# Side-chain variation in a minibinder against a disulfide oxidoreductase

The target is a disulfide oxidoreductase from Bacillales.

Target sequence: MTVDIKVFGTEQLCASCVNLPSAKETAEWLEAALSRKYGSDSIRIVYSDFQQPQTDDDKSWANRIIEEDLWYPLVVISGEIVGEGNPKLKDIYEKLESMGVQPIASTAEAE

Starting binder sequence: NRARRRPESNRENLSEEQAREVARFFYDSWRDANPDASEAEAEEEFELFWNVMEDRYQPEAKAAMRRIVRELHRQ

This is the structural model for those sequences.
Amino acid sequence: MTVDIKVFGTEQLCASCVNLPSAKETAEWLEAALSRKYGSDSIRIVYSDFQQPQTDDDKSWANRIIEEDLWYPLVVISGEIVGEGNPKLKDIYEKLESMGVQPIASTAEAE
Amino acid sequence: NRARRRPESNRENLSEEQAREVARFFYDSWRDANPDASEAEAEEEFELFWNVMEDRYQPEAKAAMRRIVRELHRQ
């Protein structure tokens, strides 16, 4: 089973925001961290620019981000917001494991 | 007008201070989620993370990020 993890953001940030990860950097970071912990076959990171949504589902999320003034990066798993603005890796771990995704043995040792 | 049609990533020109802040952000998030990881496990995880992100950042920025993560872990 492969769980999709959607990360919504945009590239239109001011230069003064360079001291924080961009939404795209956050997506790449999550892909690296989660693939190592759970295996690359268990998760799939999907980045979506909410100003250029590609699918009808992404358009619906883009509209909601704008209408509700949600903070990005916005992390969505199984249609549920798991992170908004400052997604925490711990919250993502908890959501994935509640869905039955399990750490691979090398990262689960003695933890 | 074609000189900067798309913003060049200022990540390719990160100062040491900027690289430090981004790396600290990722480290704090990872450490919060993995509080029981040994020092050796943390060093191995971050070295692999930087290799996965190699195409994102210039080598000098990645080197600064590696140093800062090691400093933070030693605290």

All structures and changes in binding described here are computational predictions rather than measurements.

## The two helices

The first design carries F46I, in the binder's second helix, and ranks lower than the start. The phenylalanine only grazes target W29, yet the isoleucine variant cannot be placed reliably on the target. So slight a contact does not explain the loss; F46 may instead support the binder's own fold.

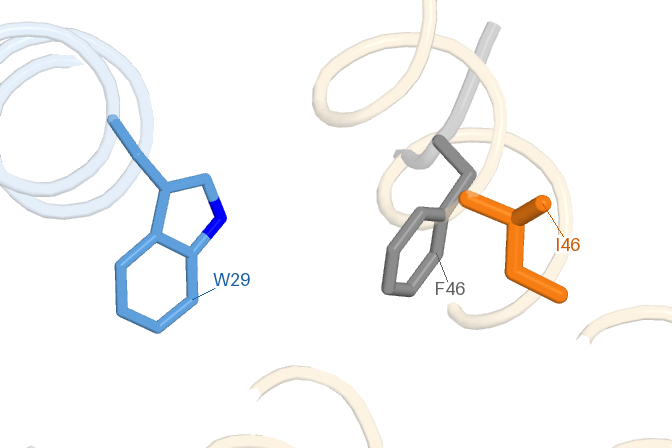
F46I beside target W29, with the old side chain in gray, the new one in orange and the target in blue. Only one of the repeated predictions is pictured each time, with dashes for its possible hydrogen bonds; the text goes by what most predictions agree on, which may be fewer bonds.

E45M, one position earlier, has a neutral predicted effect. A salt bridge with target R36 gives way to methionine packing against target A33, and the binder shifts. The charge pair appears replaceable, and the start remains the running best.

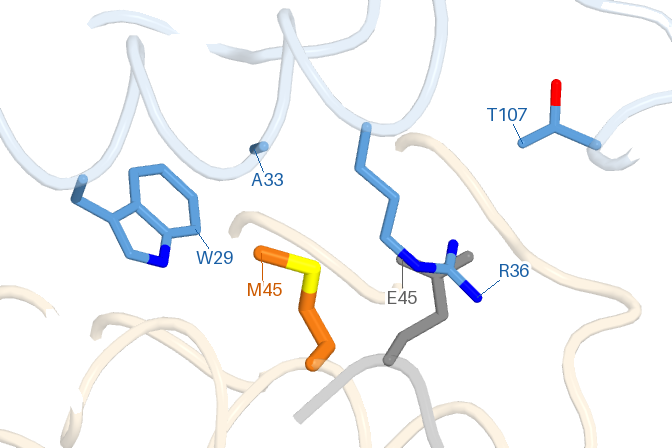
E45M with target W29, A33, R36 and T107.

In the first helix, F25W ranks level with the start and is not kept. Although the pose moves, tryptophan meets the same target residues as phenylalanine, P21 and N86, so the larger ring finds no additional partner.

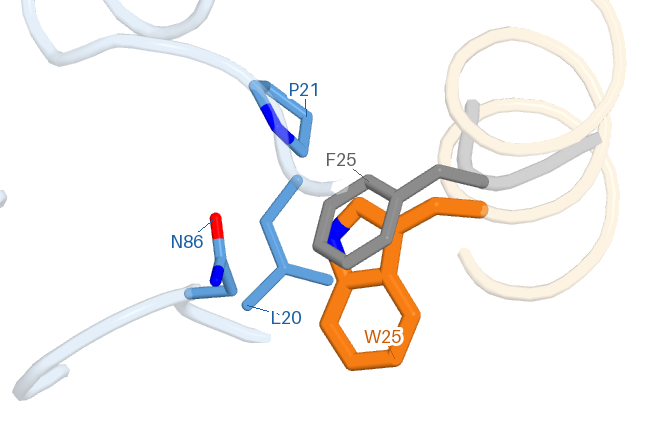
F25W with target L20, P21 and N86.

Combining S29Q in the first helix with E45Y in the second gives a design that is inferior by the score. Serine had hydrogen-bonded to the backbone of target L89, and glutamate had paired with target R36. No dependable complex emerges, and either larger side chain could be responsible.

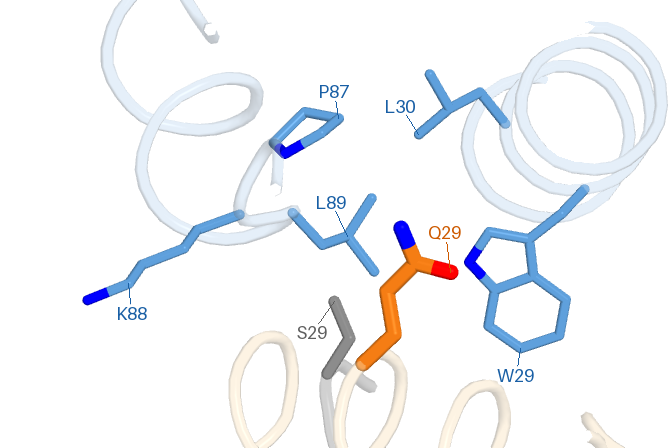
S29Q overlaid on the earlier pose, with target W29, P87, K88 and L89.

The predicted effect of F25V with A33L, both in the first helix, is negative. Valine removes a ring lying against target P21 and N86, while leucine adds bulk where alanine meets target L89, K90 and Y93. The binding mode becomes uncertain, with lost packing and crowding both plausible causes.

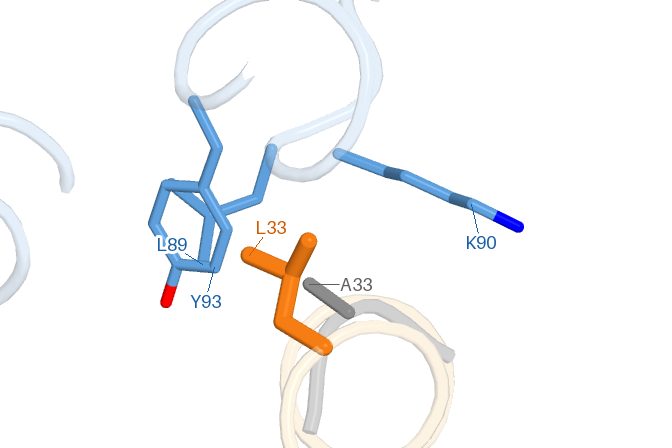
A33L overlaid on the earlier pose, with target L89, K90 and Y93.

F49R, in the second helix, leaves the ranking about unchanged. Arginine keeps the contact with target W29 but loses that with target A32. As the binder shifts, its R11 releases the target while its first helix gains contacts with target N19 and L20, perhaps in compensation.

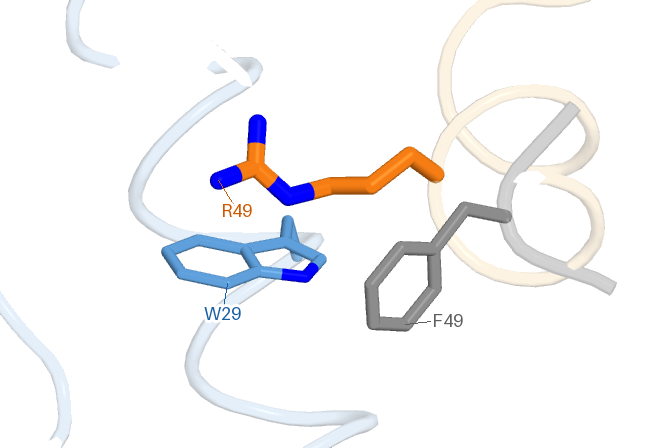
F49R beside target W29, with the old binder overlaid on the new pose.

A design pairing A33G in the first helix with R56K in the second ranks far higher and becomes the running best. Glycine gives up alanine's packing and only brushes target K90 and Y93. Arginine had paired with target E28 but lay near the like-charged target K24; lysine avoids that neighbor and forms a salt bridge with target E25.

The binder also settles differently. Its S29 gains a backbone-to-backbone hydrogen bond with target L89, its L48 and F49 reach target A32 and P21 respectively, and its R11 loses its polar contacts. A closer helix approach and reduced charge repulsion could both contribute, but neither mutation is tested alone.

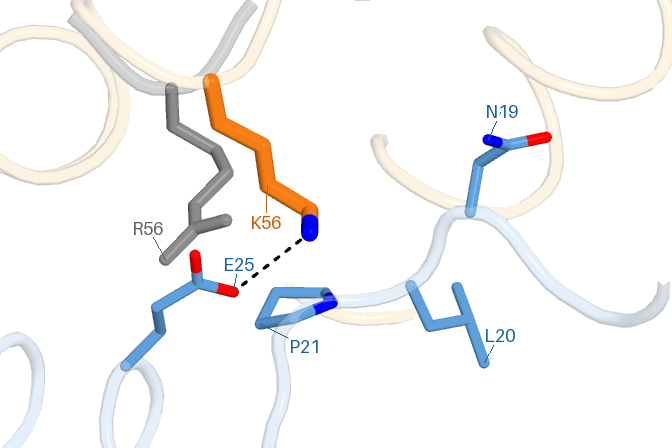
R56K with target N19, L20, P21 and E25, the old binder overlaid on the new pose.

## Around target W29 and Y93

On this background, F25W is superior by the score and is carried forward. Phenylalanine here contacts target P21, T26 and N86; tryptophan retains these and adds target L20 and W29, while binder S29 gains a hydrogen bond to target W29. Since the same mutation was neutral earlier, the broad indole ring seems to help only once the pose brings more surface within reach.

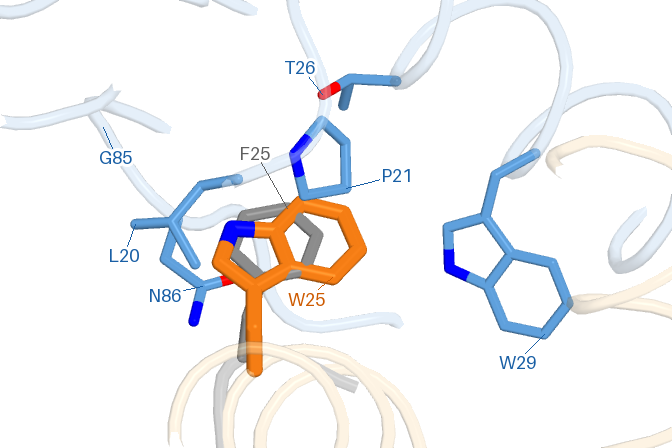
F25W among target L20, P21, T26, W29 and N86.

N34W, in the loop after the first helix, has a strongly negative predicted effect. Asparagine's hydrogen bond to target Y93 disappears, and tryptophan finds no lasting partner. Binder S29 also loses its bond to target W29. A compact polar group apparently suits this edge better than a large ring.

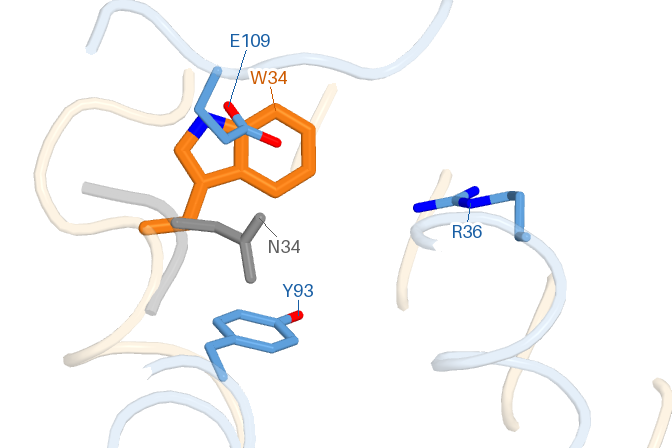
N34W with target R36, Y93 and E109.

With R6Y in the N-terminal loop and W25N in the first helix, the design ranks far lower. Tyrosine contacts target A15 and bonds to its backbone, where arginine had only skimmed target V18. Asparagine touches target L20 and bonds to target N86, but gives up packing against target P21, T26 and W29. That loss is a plausible cause, although the pair does not separate the two effects.

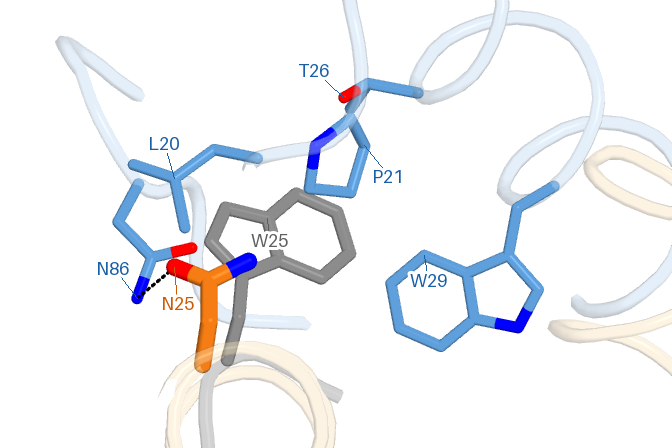
W25N among target L20, P21, T26, W29 and N86.

The second-helix mutation F49I is markedly inferior by the score. Phenylalanine spans target P21 and W29, whereas isoleucine sits against target W29, A32 and A33. The pose shifts, and binder W25 loses target L20, T26 and W29. Given that arginine was tolerated in the starting design, F49 may matter chiefly for holding the newer arrangement around binder W25.

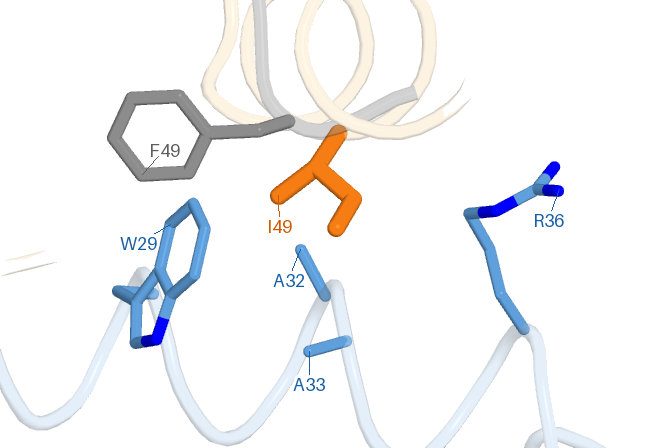
F49I with target W29, A32, A33 and R36, the old binder overlaid on the new pose.

## The loops and neighboring helix faces

R5I, in the N-terminal loop, makes no appreciable difference to the score. Arginine scarcely reaches target L13 and isoleucine has no persistent contact, suggesting that this position contributes little.

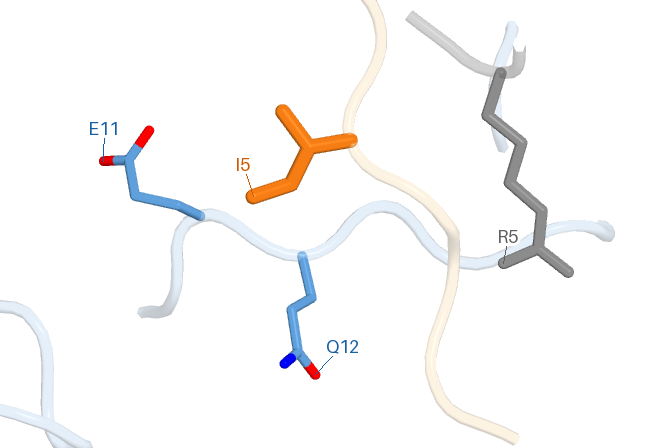
R5I near target E11 and Q12, with the old binder overlaid on the new pose.

Together, G33Y in the first helix and Y57H in the loop after the second have a large negative predicted effect. One places a bulky ring near target K90 and Y93; the other removes a tyrosine that bonds to the backbone of target N19. The model cannot settle on a complex, so crowding and the lost bond both remain possible explanations.

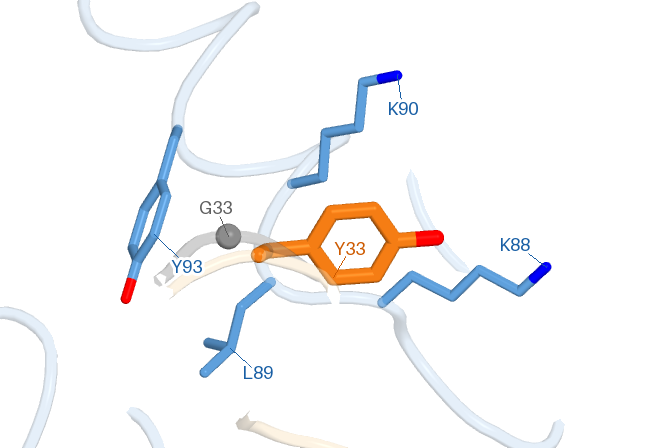
G33Y with target K88, L89, K90 and Y93.

D28Q, in the first helix, ranks alongside the running best and is not retained. Both residues make only glancing contact with target N86 and K88, so the negative charge seems to matter little despite the nearby lysine.

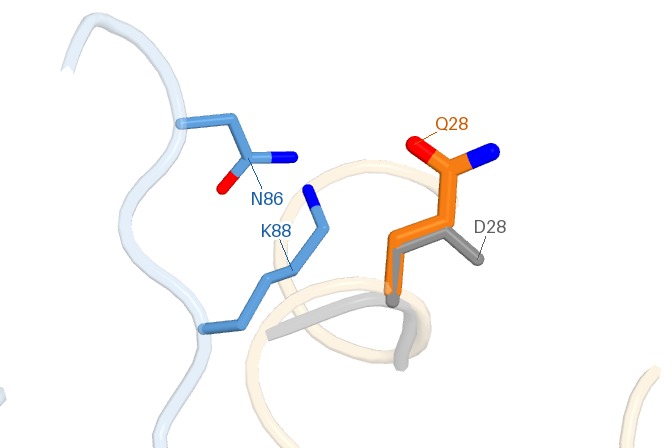
D28Q with target N86 and K88.

One turn away, W25S ranks far lower. Serine hydrogen-bonds to target N86 but cannot cover target L20, P21, T26 and W29, and binder S29 and E45 also lose contacts with target W29. This single mutation suggests that a small polar group cannot replace the ring's broad packing.

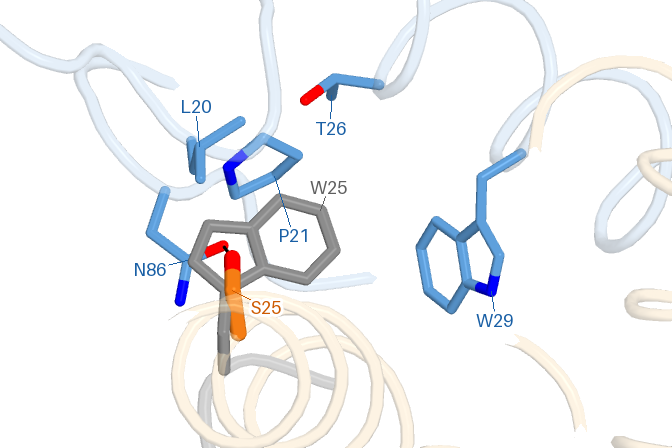
W25S among target L20, P21, T26, W29 and N86.

The design combining N34Y in the loop with E45D in the second helix is inferior by the score. Tyrosine rests against target Y93 without asparagine's hydrogen bond, and aspartate trades packing against target W29 for a salt bridge with target R36. Binder L48 also loses target W29. The missing bond recalls N34W, although either mutation may contribute.

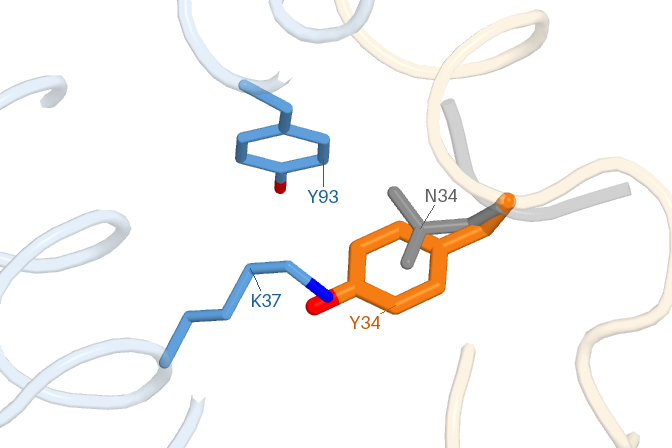
N34Y with target K37 and Y93.

For E12L, in the N-terminal loop, the predicted effect is positive, making this design the running best. Glutamate hardly reaches target N19, whereas leucine lies against both target V18 and N19, plausibly because a nonpolar side chain better suits the valine. Binder W25 also gains a hydrogen bond to target N86 and contact with target P87.

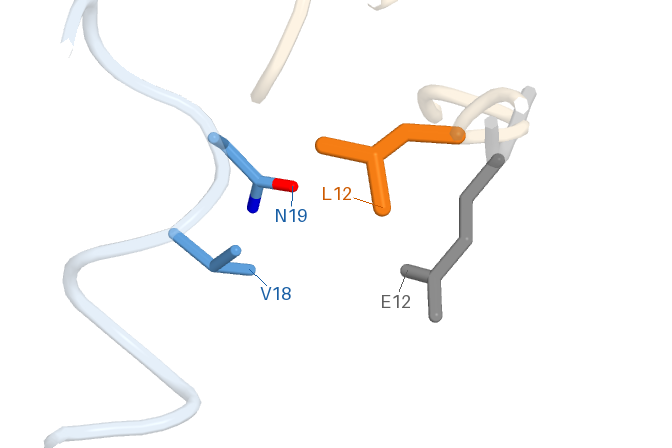
E12L with target V18 and N19.

## The surface facing target R36

E45W, in the second helix, scores about the same as the running best and is not kept. Glutamate's contact with target W29 and salt bridge with target R36 are exchanged for packing against target A33 and R36. As with methionine, nonpolar contact appears able to substitute for the charge pair.

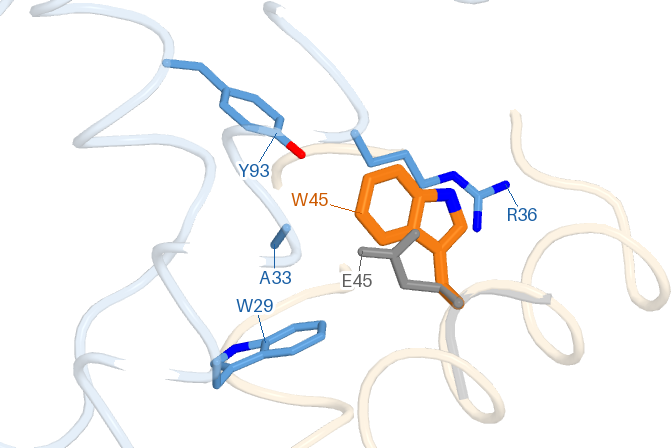
E45W with target W29, A33, R36 and Y93.

A design carrying W30V in the first helix and L48W in the second is far inferior by the score. Valine shortens a side chain that contacts target L89, while tryptophan enlarges one fitted against target W29, A32 and R36. No reliable placement is found, and the effects cannot be separated.

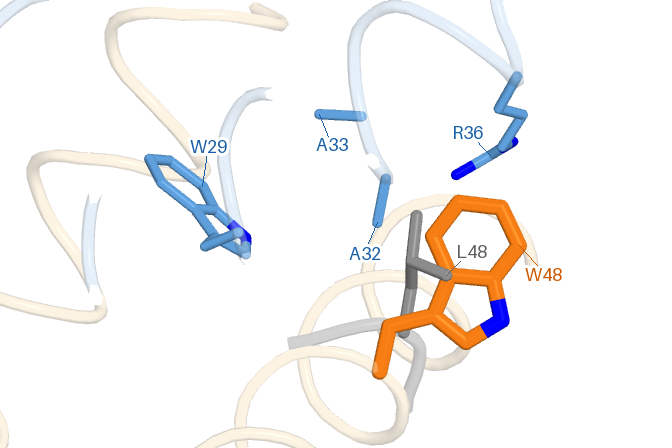
L48W with target W29, A32, A33 and R36.

## The interface as a whole

The best design overall carries E12L, F25W, A33G and R56K. It ranks far higher than the start, and its interface is predicted with confidence.

Final binder sequence: NRARRRPESNRLNLSEEQAREVARWFYDSWRDGNPDASEAEAEEEFELFWNVMEDKYQPEAKAAMRRIVRELHRQ

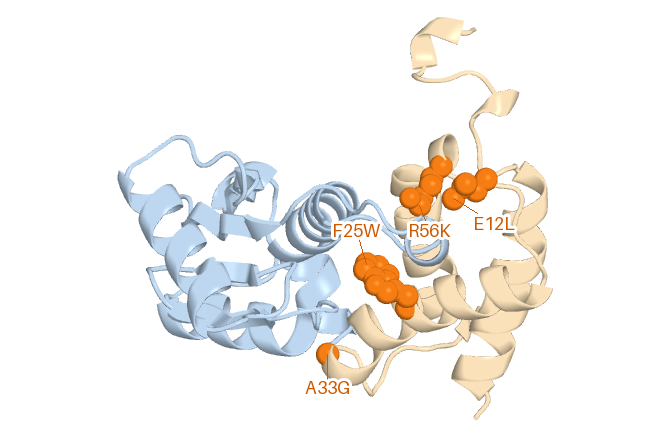
The final complex, with the target in pale blue, the binder in pale orange and side chains that differ from the start as orange spheres.

The predictions favor an aromatic center, with binder W25 and F49 covering target P21 and W29. Binder L48, V52 and M53 extend this packing along the target helix, and leucine at binder position 12 adds a nonpolar contact at target V18 and N19. On one flank, binder S29 and W30 engage target L89, and binder N34 bonds to target Y93. On the other, binder K56 pairs with target E25, and binder Y57 bonds to the backbone of target N19. Glycine at binder position 33 and lysine at 56 are favored as a pair.

In this pose, the predictions argue against a small polar residue at binder position 25, isoleucine at 49 and tryptophan at 34. Added bulk at binder positions 29, 33 and 48 is also suspect, though that evidence comes only from paired mutations. Binder positions 5, 28 and 45 tolerate the single substitutions tried, with no gain in predicted binding.